Scientist: A tyrosine, the first of an adjacent pair, sits in a loop of our target, a DinB-like domain-containing protein from unclassified Chloroflexota. How does this antibody Fv meet it?

Target: MLHERTRAHDATVTLRVVDDPPDRPDWLRETIRLLVDATAAGRRELLDRVAAASDADLAAGTDDDWGLGQVATHLLIVERGSVLIGLRLAQGALPGPTGQPRPAAAAVTRTGIAGLAEKTAAAAGRLVAEFPAQPDVARTARHPYYGDLNCFGWLLMLPNHYKAHLEALDHGRPSAL

Starting antibody: VH: QVQLQESGPGLVKPSETLSLTCTVSVWSVGYDFWHWVRQAPGKGLEWLGVIMYGGFTNYNTPFTSRLTISVDTSKNQFSLKLSSVTAADTAVYYCARMSPQGRVHWGQGTLVTVSS VL: EIVLTQSPDFQSVTPKEKVTITCRASQSIGDNLHWYQQKPDQSPKLLIKWASTLASGIPSRFSGSGSGTDFTLTINSLEAEDAATYYCQQSYFLPVTFGQGTKLEIK

Predicted starting complex, target first:
Amino acid sequence: MLHERTRAHDATVTLRVVDDPPDRPDWLRETIRLLVDATAAGRRELLDRVAAASDADLAAGTDDDWGLGQVATHLLIVERGSVLIGLRLAQGALPGPTGQPRPAAAAVTRTGIAGLAEKTAAAAGRLVAEFPAQPDVARTARHPYYGDLNCFGWLLMLPNHYKAHLEALDHGRPSAL
Amino acid sequence: QVQLQESGPGLVKPSETLSLTCTVSVWSVGYDFWHWVRQAPGKGLEWLGVIMYGGFTNYNTPFTSRLTISVDTSKNQFSLKLSSVTAADTAVYYCARMSPQGRVHWGQGTLVTVSS
Amino acid sequence: EIVLTQSPDFQSVTPKEKVTITCRASQSIGDNLHWYQQKPDQSPKLLIKWASTLASGIPSRFSGSGSGTDFTLTINSLEAEDAATYYCQQSYFLPVTFGQGTKLEIK
């Protein structure tokens, strides 16, 4: 499977899937599974960092300069919300409102992150199980930054969202200081 | 330390394409929100658009037919092209970075004059 | 599009006095409202982020308040160096929008 090769940095990435025969109408469900798996890889890397960090490092950060715990909380809430929005759009329904979570460092706990991770993984599983064979691809919901996105639009950006925040924790520099 | 630096021609002829580059020295342009903002003489700030991680763009409505924002990761730069310019496009152009957690950094700005 | 309306457009103020500038959003933006100071020939400088949080290095005479649709920037004892144009800005929802600006001059 081609990952978001050109979209990771260039805005032109399109997922390419080696096609099953045309008489398999559920190849769309396999595409959704591949998107979920790519997002889960980002979530796994995040959670590996959380597991390796001390409780003090998780709680570190400010409203101006987020630490790992704030980033983890933000990423998990955003994935869960985006997955549920994508599912509701695919089902032809209006999704609920989404927020812009800005977790306070003082509210971050290892147990809270673990609970969010469980709920987020459950939402991803629900997406795979319930995504329609004939999704509504015309209905959209407005992303605050990406504009009007259909069900696939809300799912496609999630792997890069993980990469962007993890890179920001690593300072995001091109190394030429 | 200059973290964001605009560069490009200061004079552009009407009907031509205004082209600017922002060189980023501290951050990777592949991750974050990279904005262009302009300010016409004596006027307020006007947001032009953004290129985001994943390469997605969002352009302010008046500019959707004329504006292109792009990234060159090999040079760690992002760029603005504004086609079919007129005297109304004369402004100081700023590049700006917004991190995923909302930190904002501005370039120093560069004046572009559209004149014969 | 979220319109930000500042008041006043212009104010001439005596040093040491308190200055209040308001910004009203056309729809709720929570606390996603930021204040900038811009002096002539300079890029905008962040003063207040997230409605009420003082940016690093900004003097404590500056403060911000508000949430939802109504926001206020306060300068509690105006200094001569505070003569500038002030902008509010939101990025809760793209397009990013700015208020029209408030120019402060010293009497």

Colleague: Numbering each chain sequentially, that is target Tyr145, and both heavy and light chains touch it. The structures and all effects on binding are a prediction model's presumably reasonable guesses, not measurements.

Scientist: What does heavy Tyr31→Phe do? That CDR-H1 tyrosine lies against target Lys163, Ala164 and Glu167.

Colleague: Predicted binding is essentially unchanged, so the start remains our reference. The pose shifts, but the ring still meets Ala164 and Glu167, suggesting the hydroxyl adds little.

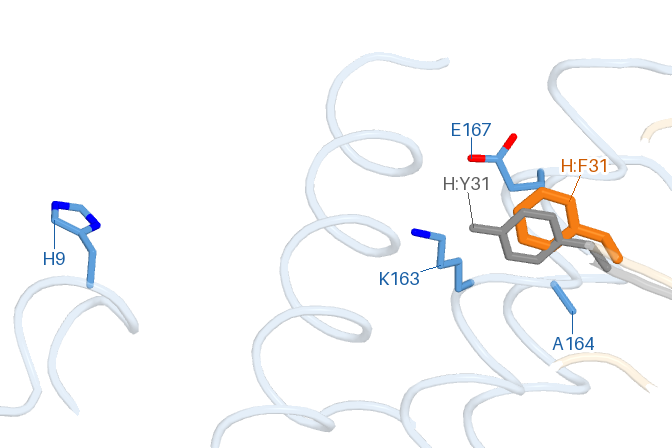
Heavy Tyr31→Phe, old side chain gray and new orange, with target Lys163, Ala164 and Glu167 in blue. Here and below, any dashes link polar atoms that lie close in one sampled model; a bond that most other predictions lack is treated as absent in the text.

Scientist: And heavy Pro100→Met, in CDR-H3? The proline touches target Ala164, His165 and Ala168, on a helix.

Colleague: This mutant comes out ahead in the prediction and becomes the reference. Methionine rests on His165 in a shifted pose, while heavy Arg103 loses its salt bridge to target Asp65. A flexible side chain may fit better, though the contacts don't explain the gain.

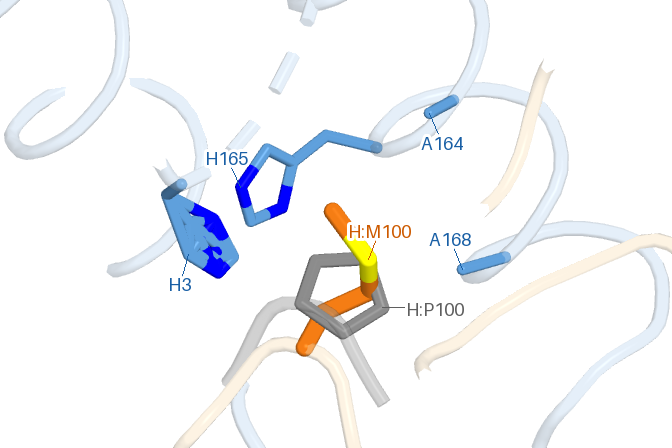
Heavy Pro100→Met beside target Ala164, His165 and Ala168.

Scientist: What about heavy Tyr31→Asn?

Colleague: In this reference, the tyrosine touches target Glu167 and His171, hydrogen-bonding to the latter. Predicted affinity increases with the substitution, so it carries forward. Asparagine nestles against target Ala164 and hydrogen-bonds to its backbone; a small, neutral donor probably suits this helix.

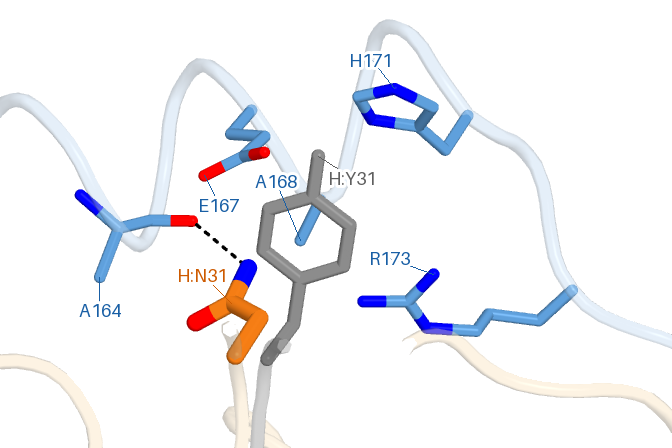
Heavy Tyr31→Asn with target Ala164, Glu167 and His171.

Scientist: Heavy Trp27, in CDR-H1, makes no lasting target contact. How does Trp27→Met fare?

Colleague: The calculation strongly disfavors it. Methionine makes no lasting contact either, and heavy Asn31 and Met100 both lose target Ala164. The tryptophan may support the loop's shape.

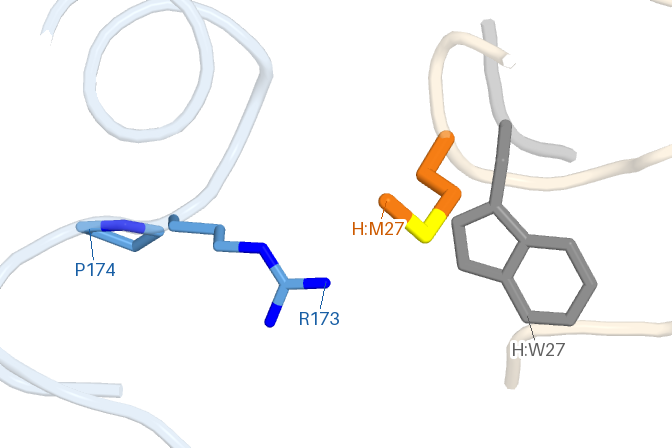
Heavy Trp27→Met with target Arg173 and Pro174.

Scientist: Take light Leu94→Phe, in CDR-L3. Leucine leans on target Tyr145, and its backbone hydrogen-bonds to target Arg142 and Pro144.

Colleague: Predicted binding is improved, making this the new reference. Phenylalanine keeps the same contacts, so I infer that its flat ring fits Tyr145 better.

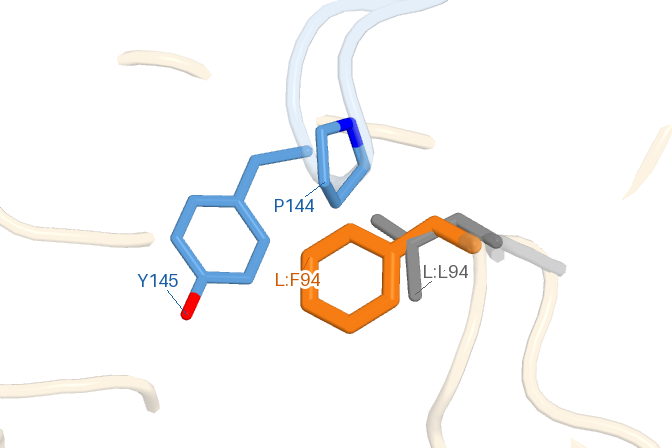
Light Leu94→Phe beside target Pro144 and Tyr145.

Scientist: What happens with heavy Asn31→Asp, where the amide bonds to target Ala164's backbone?

Colleague: Predicted affinity decreases sharply. Aspartate loses that bond and sits near target Glu167, though it hydrogen-bonds to target His171. Likely it suffers both from charge repulsion and from having no side-chain hydrogen to offer a backbone carbonyl.

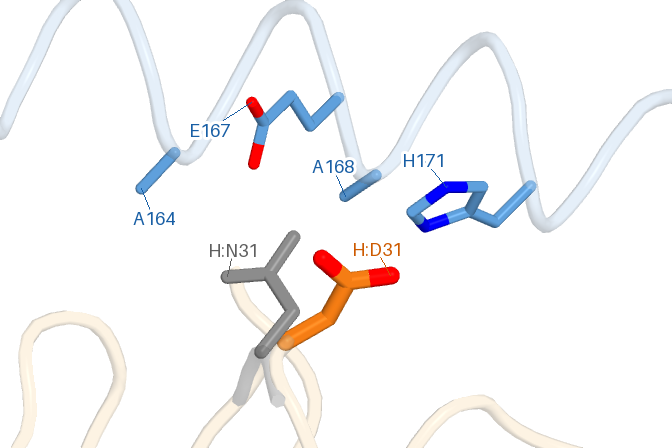
Heavy Asn31→Asp with target Ala164, Glu167 and His171.

Scientist: And light Pro95→Asp? That CDR-L3 proline only grazes target Arg142.

Colleague: It comes out far behind in the prediction. The antibody cannot be placed reliably, leaving no contacts to interpret. Proline may hold the neighboring light Phe94 backbone in position for its hydrogen bonds.

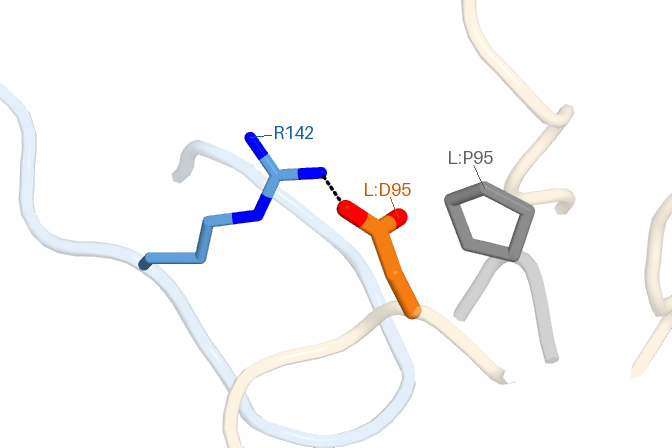
Light Pro95→Asp with target Arg142.

Scientist: Light Trp50, in CDR-L2, lies against target Arg102. What does Trp50→Glu do?

Colleague: It is predicted to impair binding. Glutamate keeps the contact and adds a salt bridge, but that apparently cannot replace a broad aromatic face against arginine's positive charge.

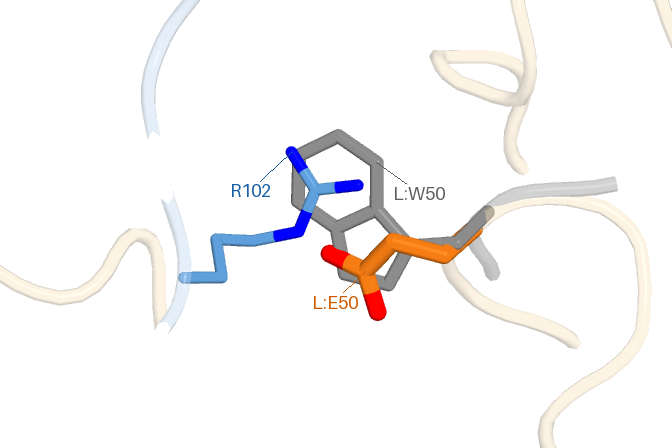
Light Trp50→Glu beside target Arg102.

Scientist: How about light Trp50→His, changing the ring against that arginine?

Colleague: Predicted binding is greatly reduced. Histidine still touches target Arg102, but the pose shifts. Its smaller ring presumably offers less surface and a weaker cation–π interaction.

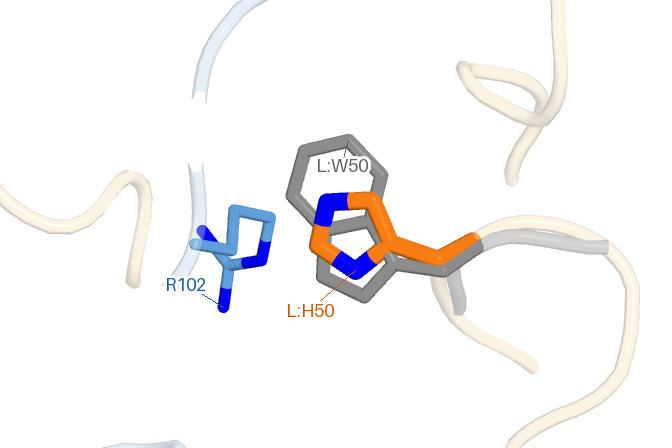
Light Trp50→His beside target Arg102.

Scientist: In CDR-H2, heavy Phe56 rests on target Tyr146. What of Phe56→His?

Colleague: The prediction puts them about level, so phenylalanine stays. Histidine also meets Tyr146, suggesting either ring can serve here.

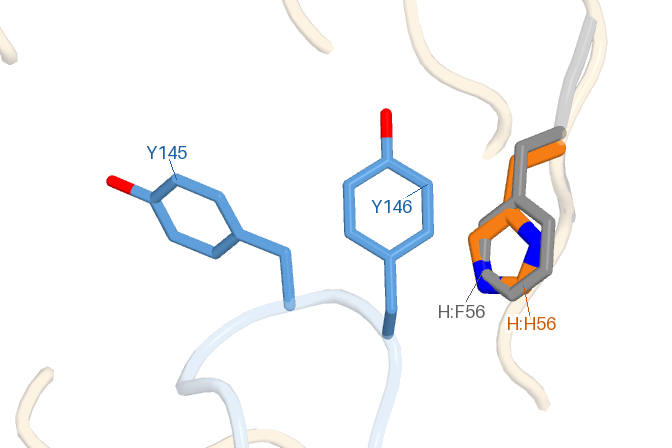
Heavy Phe56→His with target Tyr145 and Tyr146.

Scientist: And heavy Gly54→Lys, in the same loop? The glycine just brushes target Asn160.

Colleague: That mutant is heavily disfavored by the calculation, and no trustworthy arrangement of the complex emerges. The loop may need glycine's backbone freedom, or lack room for a long, charged side chain.

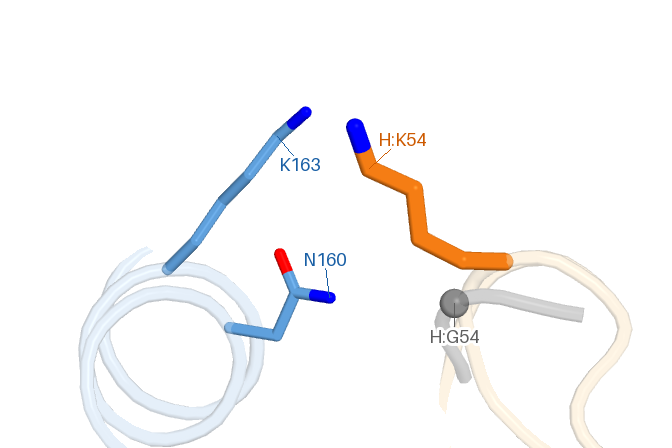
Heavy Gly54→Lys, laid onto the reference pose, with target Asn160 and Lys163.

Scientist: What about light Phe94→Ile? The ring touches target Tyr145, while the backbone bonds to target Arg142 and Pro144.

Colleague: Predicted affinity decreases steeply. Those contacts persist, but the pose shifts. Isoleucine branches next to the backbone and may fit this loop awkwardly, without supplying the aromatic face that seems to put phenylalanine ahead of leucine.

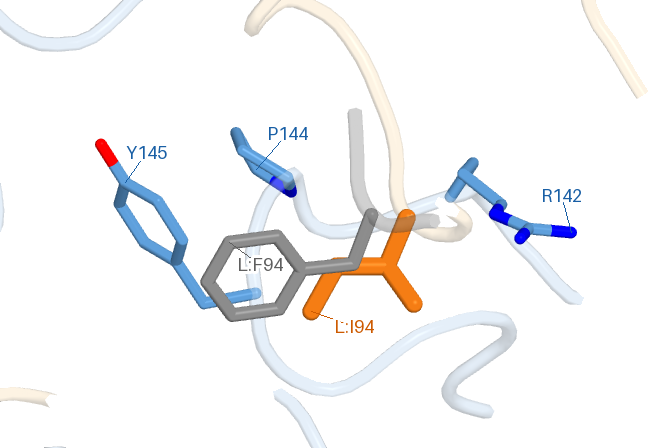
Light Phe94→Ile with target Arg142, Pro144 and Tyr145.

Scientist: Heavy Ser28, in CDR-H1, has no regular partner on the target. How does Ser28→Arg compare?

Colleague: Predicted binding is about the same, and serine is retained. Arginine finds no consistent partner either, which probably explains the indifference.

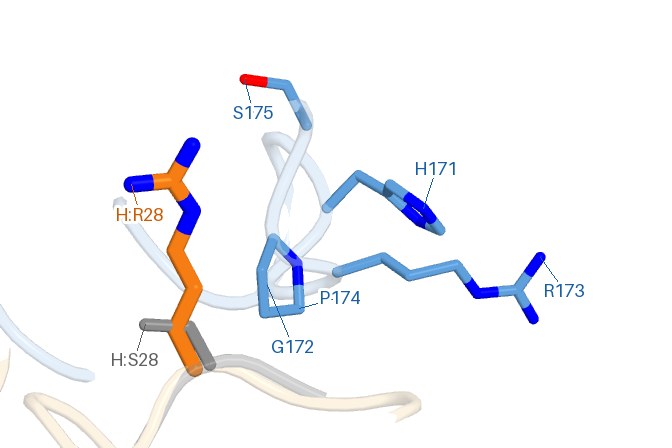
Heavy Ser28→Arg with the target stretch from His171 to Ser175.

Scientist: And light Trp50→Asp, replacing the ring on target Arg102?

Colleague: The substitution is predicted to impair binding severely. Aspartate hardly reaches the arginine. Being shorter than glutamate, it seems to give up the aromatic contact without a salt bridge in return.

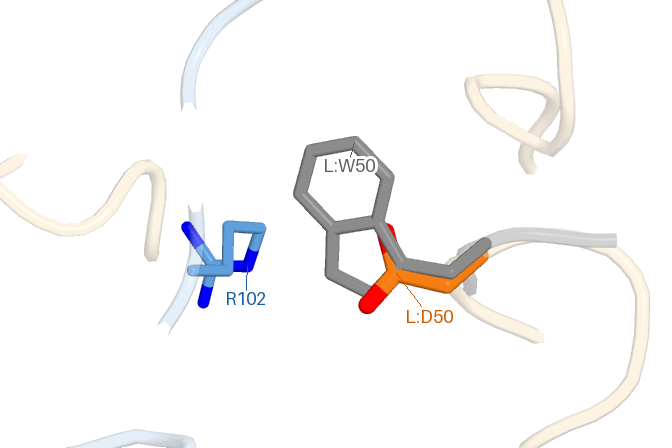
Light Trp50→Asp with target Arg102.

Scientist: What does heavy Asn31→Tyr do, restoring the starting residue where asparagine bonds to target Ala164?

Colleague: It comes out behind in the prediction. Tyrosine lies against target Glu167 and His171 without that backbone bond, and heavy Tyr53 loses target Asn160. This again suggests the compact amide fits better.

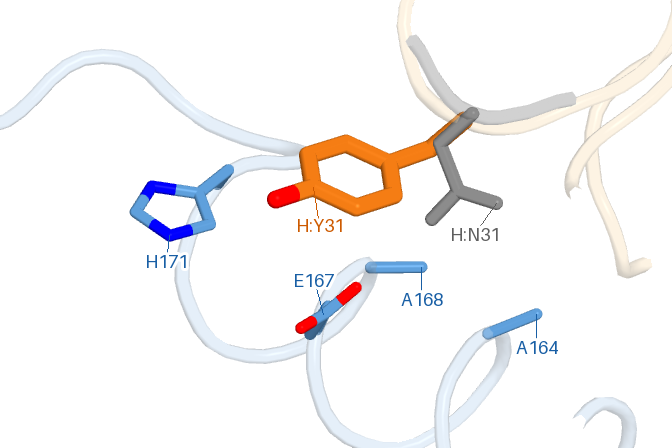
Heavy Asn31→Tyr with target Ala164, Glu167 and His171.

Scientist: Light Asp31, in CDR-L1, forms a salt bridge with target Arg102. What about Asp31→Trp?

Colleague: Predicted binding is much reduced. Tryptophan touches the arginine, but the salt bridge is gone and the pose shifts. Lost charge pairing and added bulk could both contribute.

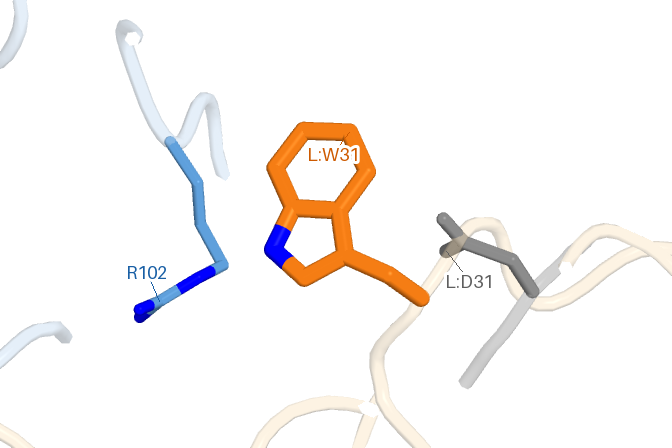
Light Asp31→Trp beside target Arg102.

Scientist: Which design is best overall?

Colleague: The one combining heavy Pro100→Met, heavy Tyr31→Asn and light Leu94→Phe. It comes out far ahead of the start in the prediction, with a confidently modelled interface.

Its sequence: VH: QVQLQESGPGLVKPSETLSLTCTVSVWSVGNDFWHWVRQAPGKGLEWLGVIMYGGFTNYNTPFTSRLTISVDTSKNQFSLKLSSVTAADTAVYYCARMSMQGRVHWGQGTLVTVSS VL: EIVLTQSPDFQSVTPKEKVTITCRASQSIGDNLHWYQQKPDQSPKLLIKWASTLASGIPSRFSGSGSGTDFTLTINSLEAEDAATYYCQQSYFFPVTFGQGTKLEIK

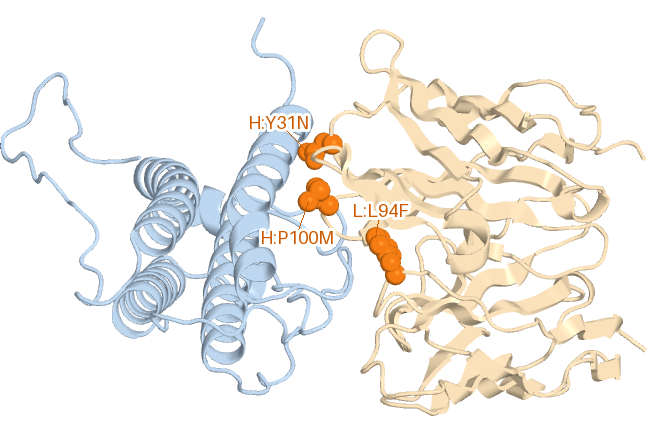
The whole final complex, target pale blue and antibody pale orange, with side chains that differ from the start as orange spheres.

Scientist: So what does this target want from a binder?

Colleague: The predictions favor aromatic and hydrophobic side chains around target Tyr145 and Tyr146: light Phe94, heavy Phe33 and Met52, and either phenylalanine or histidine at heavy 56. Hydrogen bonds from heavy Asn58 and the light Phe94 backbone also engage that target loop.

Along the target helix, they favor methionine at heavy 100 and a small, neutral donor, asparagine, at heavy 31, alongside heavy Tyr53. Target Arg102 is best served by a large ring at light 50 and an acid at light 31, while light Lys49 pairs with target Asp64.

They disfavor aspartate at heavy 31, isoleucine at light 94, tryptophan at light 31, and histidine or acids at light 50. They also favor keeping heavy Trp27, heavy Gly54 and light Pro95, which scarcely meet the target but may shape the loops that do.